Side-chain substitutions in a minibinder against ribosomal protein bS6

The target was the small ribosomal subunit protein bS6 from Pseudomonadota.

Target sequence: MRHYEIVFLVHPDQSEQVPQMIERYRGMIESDGGHFHRLEDWGRRQLAYPIKKAHKAHYVLMNIECSSVALAELEDAFRFNDAVLRHLILARDEAVTSPSFLARDETDRRERSEETAEGEGEPDHSANEAVVTA

Starting binder sequence: SPEIKRNYLSIITLMEINKMIVEEEAKEGGEKLKLMIKFIQDLMDSIDPNSNDDILAAYGRFEDFLDYKKQ

Co-folded model of the target and the binder:
């Protein structure tokens, strides 16, 4: 078995299906003796280019350990599910089990922001010279 | 450190899937799409994978890049 890091993007109109999709994929991987080492819901985020007229997608990150056969079945499931806009599969040398800072913890993040904003801080001069994109 | 490496890999994953999306759309050779691909690649290449400050700054620049595309 090998370790993989997978990100897949779900059309925002089908965001509510994400929990059921995750449970299906977990079943596919675990039924073959694989493991989920990390699962992160990155939430709805911008896309660098629109897909199917959506400018955002629901990003989901998974770190799994599975056979090449189970991986192929998972990739087929992504390709044949119209709700999955794109996916990227990266091999890893080891299990990744700790959360990244991209992990969506909306309640914790928002509460910290509220507490910080309460001090009239010095949001400092936002040097808002934005980079113009092409 | 392992914590810095995980953050680095996650940011690279976020940028790589978006670069792939733009690359698929740029097969017909749009110049603006090519500039977007170059921006993302240059941003990823600029990150010292051992510097948490570089990782966070690159993430902030990537988010800003995405927001200004809407405008």
């Amino acid at each position: 078995m090998r370790h993989y890091e997978i990100v897949f993007l779900v059309h925002p109109d089908q965001s509510e299906q994400v929990p059921q999709m995750i449970e299906r994929y977990r079943g596919m991987i675990e039924s073959d003796g694989g493991h989920f080492h990390r699962l992160e819901d990155w939430g709805r985020r911008q896309l660098a280019y629109p897909i199917k007229k959506a400018h955002k997608a629901h990003y989901v990150l998974m770190n799994i350990e599975c056979s090449s056969v189970a991986l192929a079945e998972l990739e087929d499931a992504f390709r044949f599910n119209d709700a999955v806009l794109r996916h990227l599969i990266l091999a890893r040398d080891e299990a990744v089990t700790s959360p990244s800072f991209l992990a969506r913890d909306e309640t914790d993040r928002r509460e910290r922001s509220e507490e910080t904003a309460e001090g009239e801080g010095e949001p400092d001069h936002s040097a808002n010279e934005a980079v113009v994109t092409a | 450190s392992p914590e810095i490496k995980r953050n680095y890999l996650s940011i690279i994953t976020l940028m790589e899937i978006n670069k792939m999306i733009v690359e698929e759309e740029a097969k017909e050779g749009g110049e603006k799409l090519k500039l977007m691909i170059k921006f993302i690649q240059d941003l990823m290449d600029s990150i010292d994978p051992n510097s948490n400050d570089d990782i966070l700054a690159a993430y902030g620049r990537f988010e800003d890049f995405l927001d200004y595309k809407k405008q």

All structures and effects on binding described here were computed, and none was measured in an experiment.

The short version for the first mutant, K70E: no predicted change in binding. Lys70, at the end of the binder's third helix, had rested against the target's Gln46. Glutamate instead lay against the target's His55 and hydrogen-bonded to it, apparently an even trade. The starting design stayed in place.

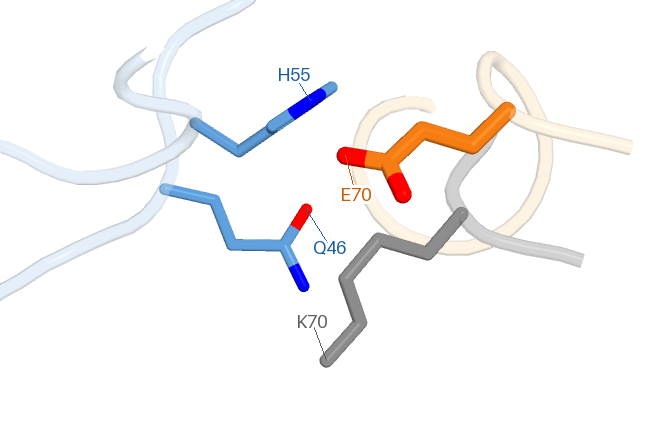
K70E near target residues Gln46 and His55, with the old side chain in gray, the new one in orange and the target's residues in blue. These views use one predicted model apiece and draw its polar contacts as dashes; the description keeps to bonds found in a majority of the models.

The L9F+I17T change seemed to do nothing for predicted binding and was set aside. In the first helix, Phe9 kept leucine's contact with the target's Arg92 and added Val96. Binder Ile17 had reached target residues Val7, Leu9, Arg86, His87 and Leu88, whereas the smaller threonine touched only Leu9. Gains elsewhere, including a salt bridge from binder Arg6 to target Glu5, may have offset that loss.

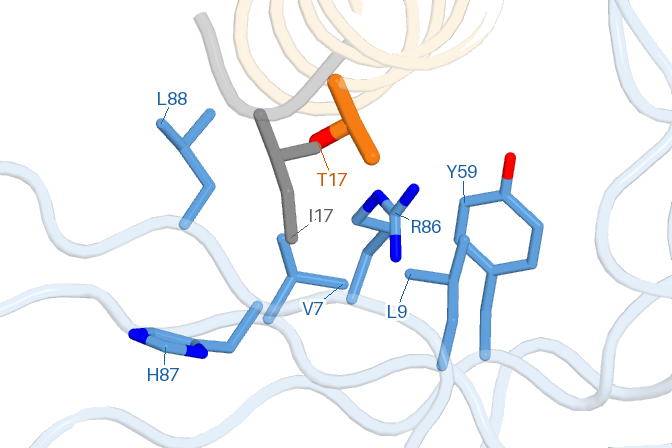
I17T with target residues Val7, Leu9, Tyr59, Arg86, His87 and Leu88.

Under E25A+Y59F, the predicted affinity moved upward. Ala25 in the first helix still touched the target's Tyr49. Phe59 in the third stayed against the target's Phe101 and Leu102, though it lost tyrosine's hydrogen bond to Arg45. Shedding polar groups beside nonpolar surfaces may have helped, but neither substitution was tested alone. This mutant became the best design so far.

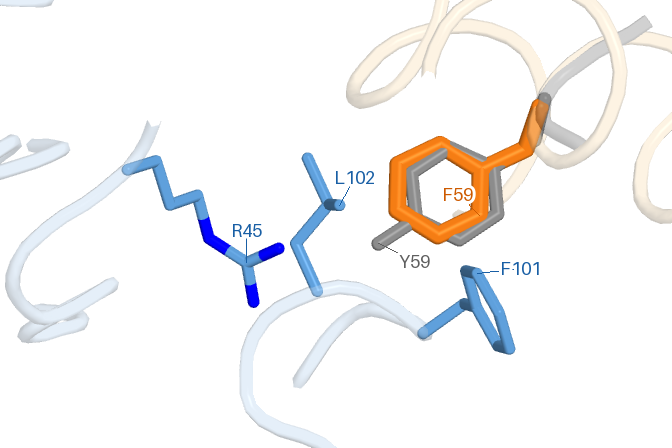
Y59F with target residues Arg45, Phe101 and Leu102.

The binder with E16M was expected to bind far less avidly than the best design so far. Glu16 in the first helix had only grazed the target's Leu88, yet with methionine the binder could not be placed reliably on the target. So faint a contact did not explain the drop, and glutamate stayed.

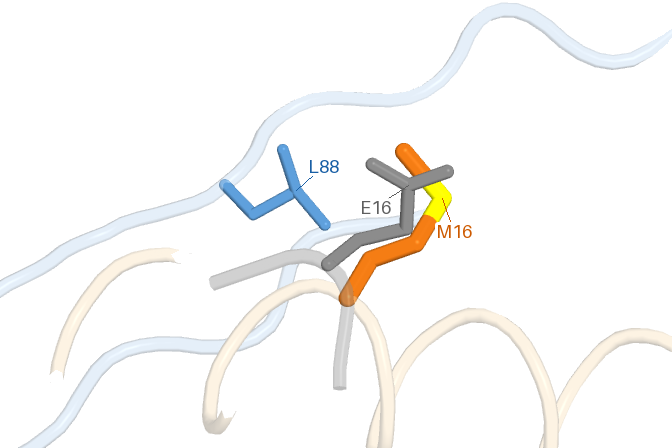
E16M beside target residue Leu88.

For I11Y, the computed verdict was strongly unfavorable. Ile11 in the first helix had leaned on the target's Phe101, and the mutant had no dependable bound arrangement. Tyrosine may have been too bulky or too polar for this spot, and it was not kept.

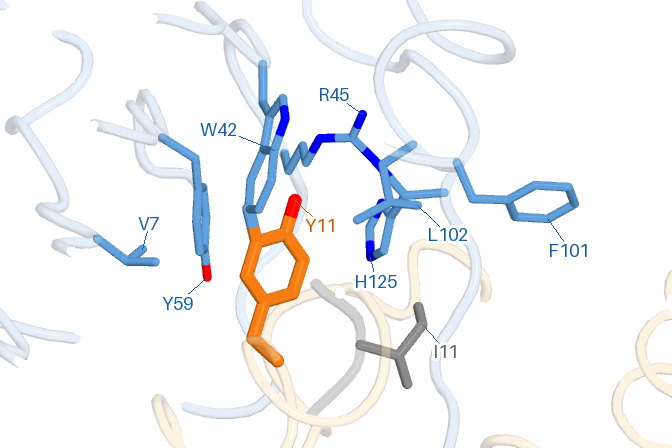
I11Y among target residues including Trp42, Tyr59, Phe101 and Leu102.

With S10D+T13L, recognition of the target was predicted to deteriorate sharply. In the first helix, Ser10 had sat loosely among target residues including Glu5, Arg38 and Trp42, while Thr13 had hydrogen-bonded to the target's Glu5 and touched Val7 and Leu90. The mutant docked differently, with both new side chains on the target's Leu88 and Leu13 also on its Leu9. Removing a partner of Glu5 while bringing a like charge nearby was a plausible cause. Both substitutions were dropped.

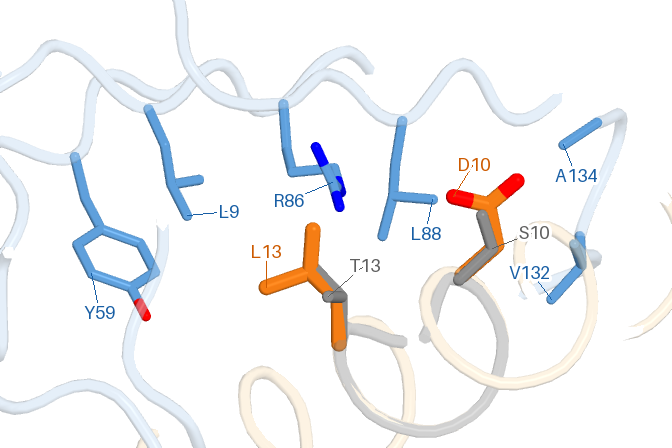
S10D+T13L, with the old binder overlaid on the new pose, near target residues including Leu9, Tyr59, Arg86 and Leu88.

In short, L14F+I17W+F59I was predicted to mean much worse binding. Binder Leu14 had nestled against the target's Trp42, Tyr59 and Leu102, binder Ile17 against the target's strands around Val7 and Leu88, and binder Phe59 against its Phe101 and Leu102. No trustworthy complex emerged, and the mutant was discarded. Larger rings may have crowded the first helix's binding face, though losing the ring at position 59 could also have mattered.

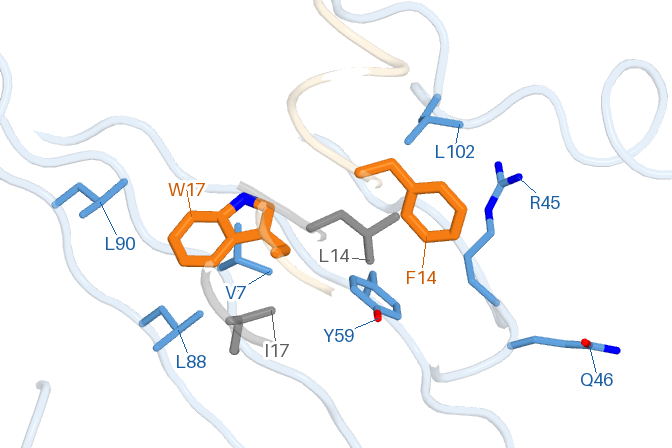
L14F and I17W among target residues including Val7, Tyr59, Leu88 and Leu102.

The R6Q change appeared to leave modeled binding where it was. Near the start of the first helix, glutamine lay along the target's Val96 and Ser98 just as arginine had, suggesting that the positive charge contributed little. The best design so far kept Arg6.

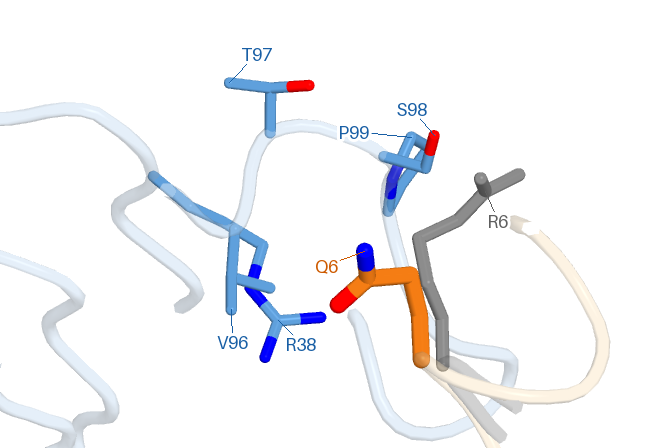
R6Q with target residues Arg38, Val96, Thr97, Ser98 and Pro99.

Under E16D, the computed affinity fell steeply. Aspartate preserved the charge of binder Glu16, which had merely brushed the target's Leu88, but the binder's placement became uncertain and the substitution was rejected. Again the contacts offered no explanation. Since methionine had also fared badly, glutamate's length and charge may both have mattered.

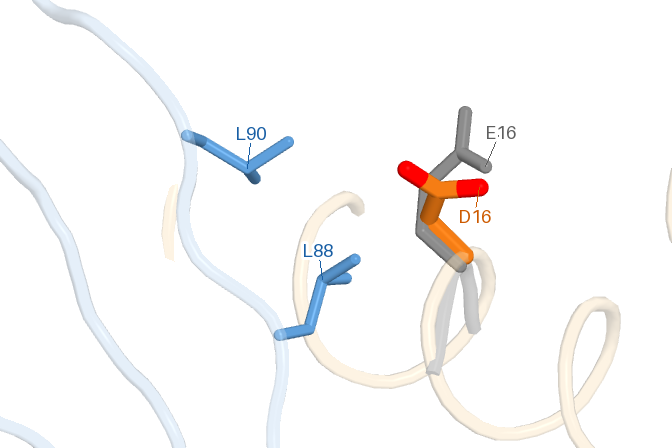
E16D, overlaid on the earlier design's pose, near target residues Leu88 and Leu90.

The R6S mutant was predicted to bind far more avidly than the best design so far. Serine gave up arginine's contact with the target's Val96 but stayed against Ser98 and hydrogen-bonded to that residue's backbone, while its own backbone bonded to the target's Arg38. Binder Lys5 also gained a salt bridge to target Glu94, and binder Thr13 reached target Leu61. A short polar side chain may have let the helix settle in a way that arginine and glutamine did not. R6S was carried forward.

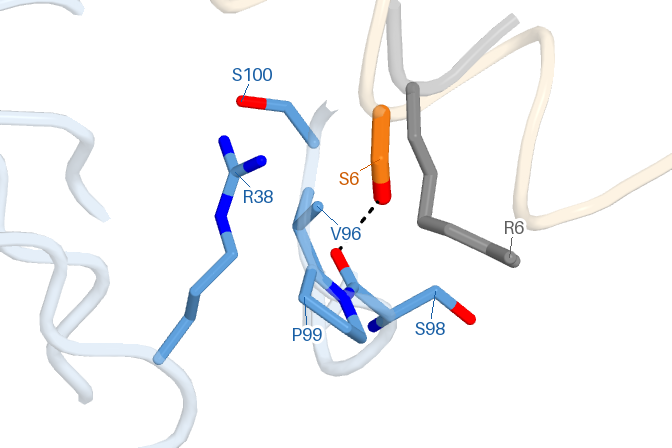
R6S with target residues Arg38, Val96, Ser98, Pro99 and Ser100.

The predicted verdict on S6V+F59Y was heavily unfavorable. The binder shifted, and neither new residue held a steady contact. Gone were Ser6's hydrogen bonds, Phe59's packing against the target's Phe101 and Leu102, and the links from binder Lys5 and Asn7 to target Glu94 and Phe101. Valine's lack of a hydroxyl was a reasonable suspect, although it was not tested alone. Neither substitution was kept.

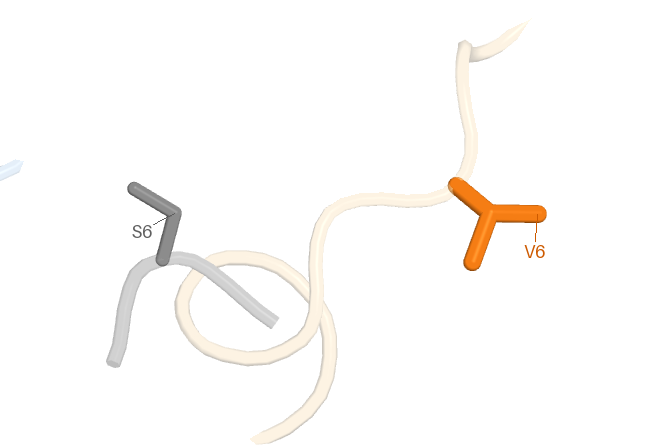
S6V, with the old binder overlaid on the new pose and no target residue close enough to draw.

With I11L+K69V+K70N, recognition of the target was expected to improve. Binder Leu11 kept isoleucine's contact with the target's Phe101, though not with Leu102. At the end of the third helix, neither lysine had held a steady contact in the best design so far. Now Val69 touched the target's Ala48, and Asn70 hydrogen-bonded to its His55 and the backbone of Leu47. Binder Asp67 also gained a bond to target Gln46. Anchoring this helix end may have supplied the benefit, but the three substitutions came together, and all were carried forward.

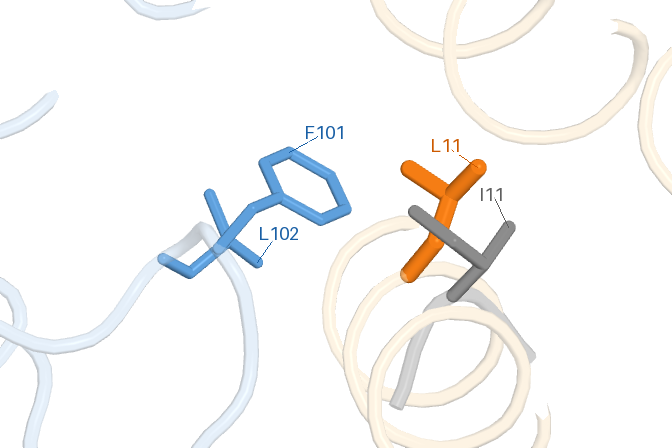
I11L with target residues Phe101 and Leu102.

The short version for S10T+L56K: binding was predicted to be far weaker. By now binder Ser10 hydrogen-bonded to the target's Arg38 and Ser100 and sat against Trp42, while Leu56 in the third helix touched the target's Phe101. The mutant found no convincing position and was dropped. Threonine's extra methyl may have crowded a tight site, or lysine's positive charge may have been poorly accommodated.

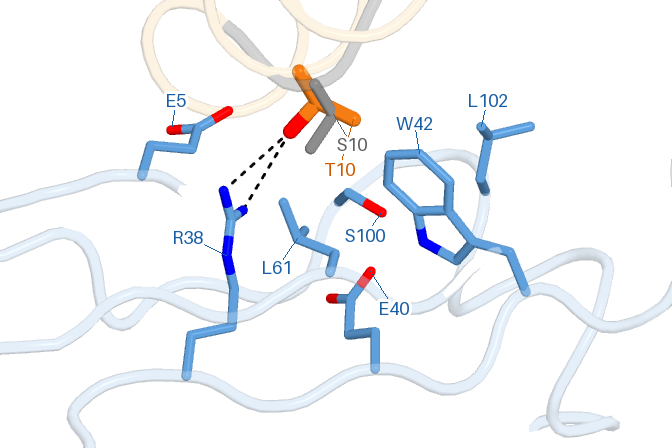
S10T among target residues including Glu5, Arg38, Trp42 and Ser100.

The L56E+F59Y change seemed to make no difference to predicted binding and was not adopted. Glu56 met the target's Phe101 as leucine had, and binder Ile55 joined in, so position 56 apparently did not require a hydrophobic residue. Binder Tyr59 kept the ring's contacts with the target's Phe101 and Leu102 and restored the hydrogen bond to Arg45.

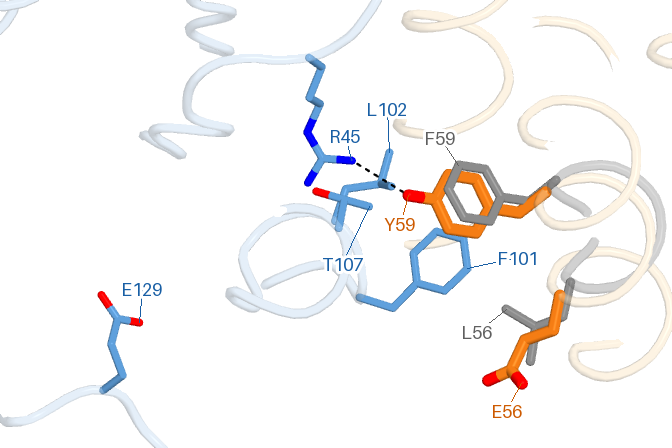
L56E+F59Y with target residues including Arg45, Phe101 and Leu102.

Under M20K+F59Y, the modeled affinity held about level. Met20 in the first helix had rested on the target's Arg86, whereas lysine hydrogen-bonded to the backbone of neighboring His87. Binder Tyr59 again added its bond to target Arg45. The cost of taking polar groups out of water may have canceled the new bonds, and the best design so far stood.

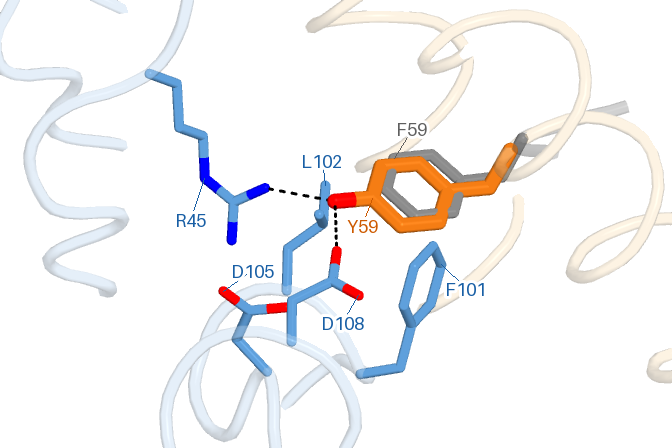
F59Y with target residues including Arg45, Phe101 and Leu102.

The binder with P2Q+A25F was expected to bind about as avidly as the best design so far. At the start of the first helix, glutamine only skimmed the target's Ser98, like proline before it. Phe25 kept alanine's contact with the target's Tyr49, but binder Ile21 lost its own, while binder Met36 reached target Ala48. The larger ring seemed only to redistribute packing, and the pair was not kept.

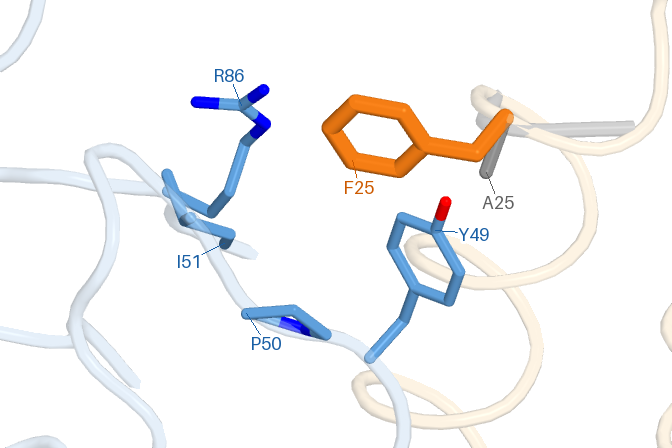
A25F with target residues Tyr49, Pro50, Ile51 and Arg86.

The best design overall carried R6S+I11L+E25A+Y59F+K69V+K70N. It was predicted to bind far better than the starting design, with a confidently modeled interface.

Final binder sequence: SPEIKSNYLSLITLMEINKMIVEEAAKEGGEKLKLMIKFIQDLMDSIDPNSNDDILAAFGRFEDFLDYVNQ

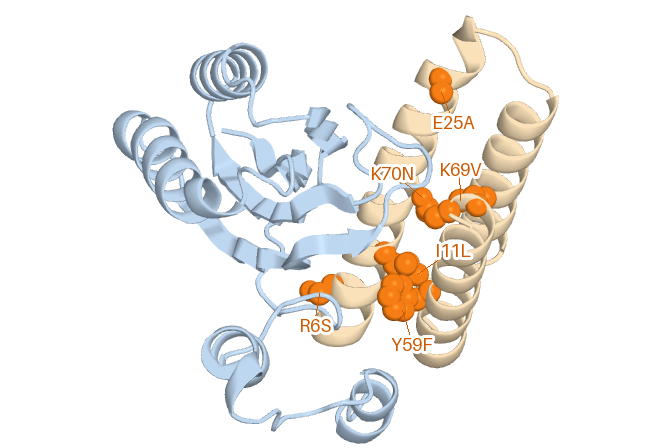
The whole final complex, with the target in pale blue, the binder in pale orange and the side chains that differ from the start as orange spheres.

For this target, the predictions favored a first helix with medium-sized aliphatic side chains: Leu11 against the target's Phe101, Leu14 against its Trp42 and Tyr59, and Ile17 across the strands around its Val7 and Leu88. Small hydroxyl-bearing residues suited binder positions 6, 10 and 13, where they hydrogen-bonded to target partners such as Ser98, Arg38 and Glu5. Farther along, binder Asn18 bonded to the target's Ala48 and Tyr59, and binder Glu24 paired with its Arg86.

On the third helix, the predictions favored an aromatic ring at position 59, phenylalanine or tyrosine, against the target's Phe101 and Leu102. The best design also held the target's Leu47, Ala48 and His55 with a small hydrophobic residue at 69 and a hydrogen-bonding one at 70. Binder positions 2, 9, 20 and 25 appeared permissive. The predictions argued against tyrosine at 11 and against replacing Glu16 despite its faint contact. Less directly, because these substitutions came in combinations, they also argued against valine at 6, anything larger than serine at 10, leucine at 13, large rings at 14 and 17, and lysine at 56.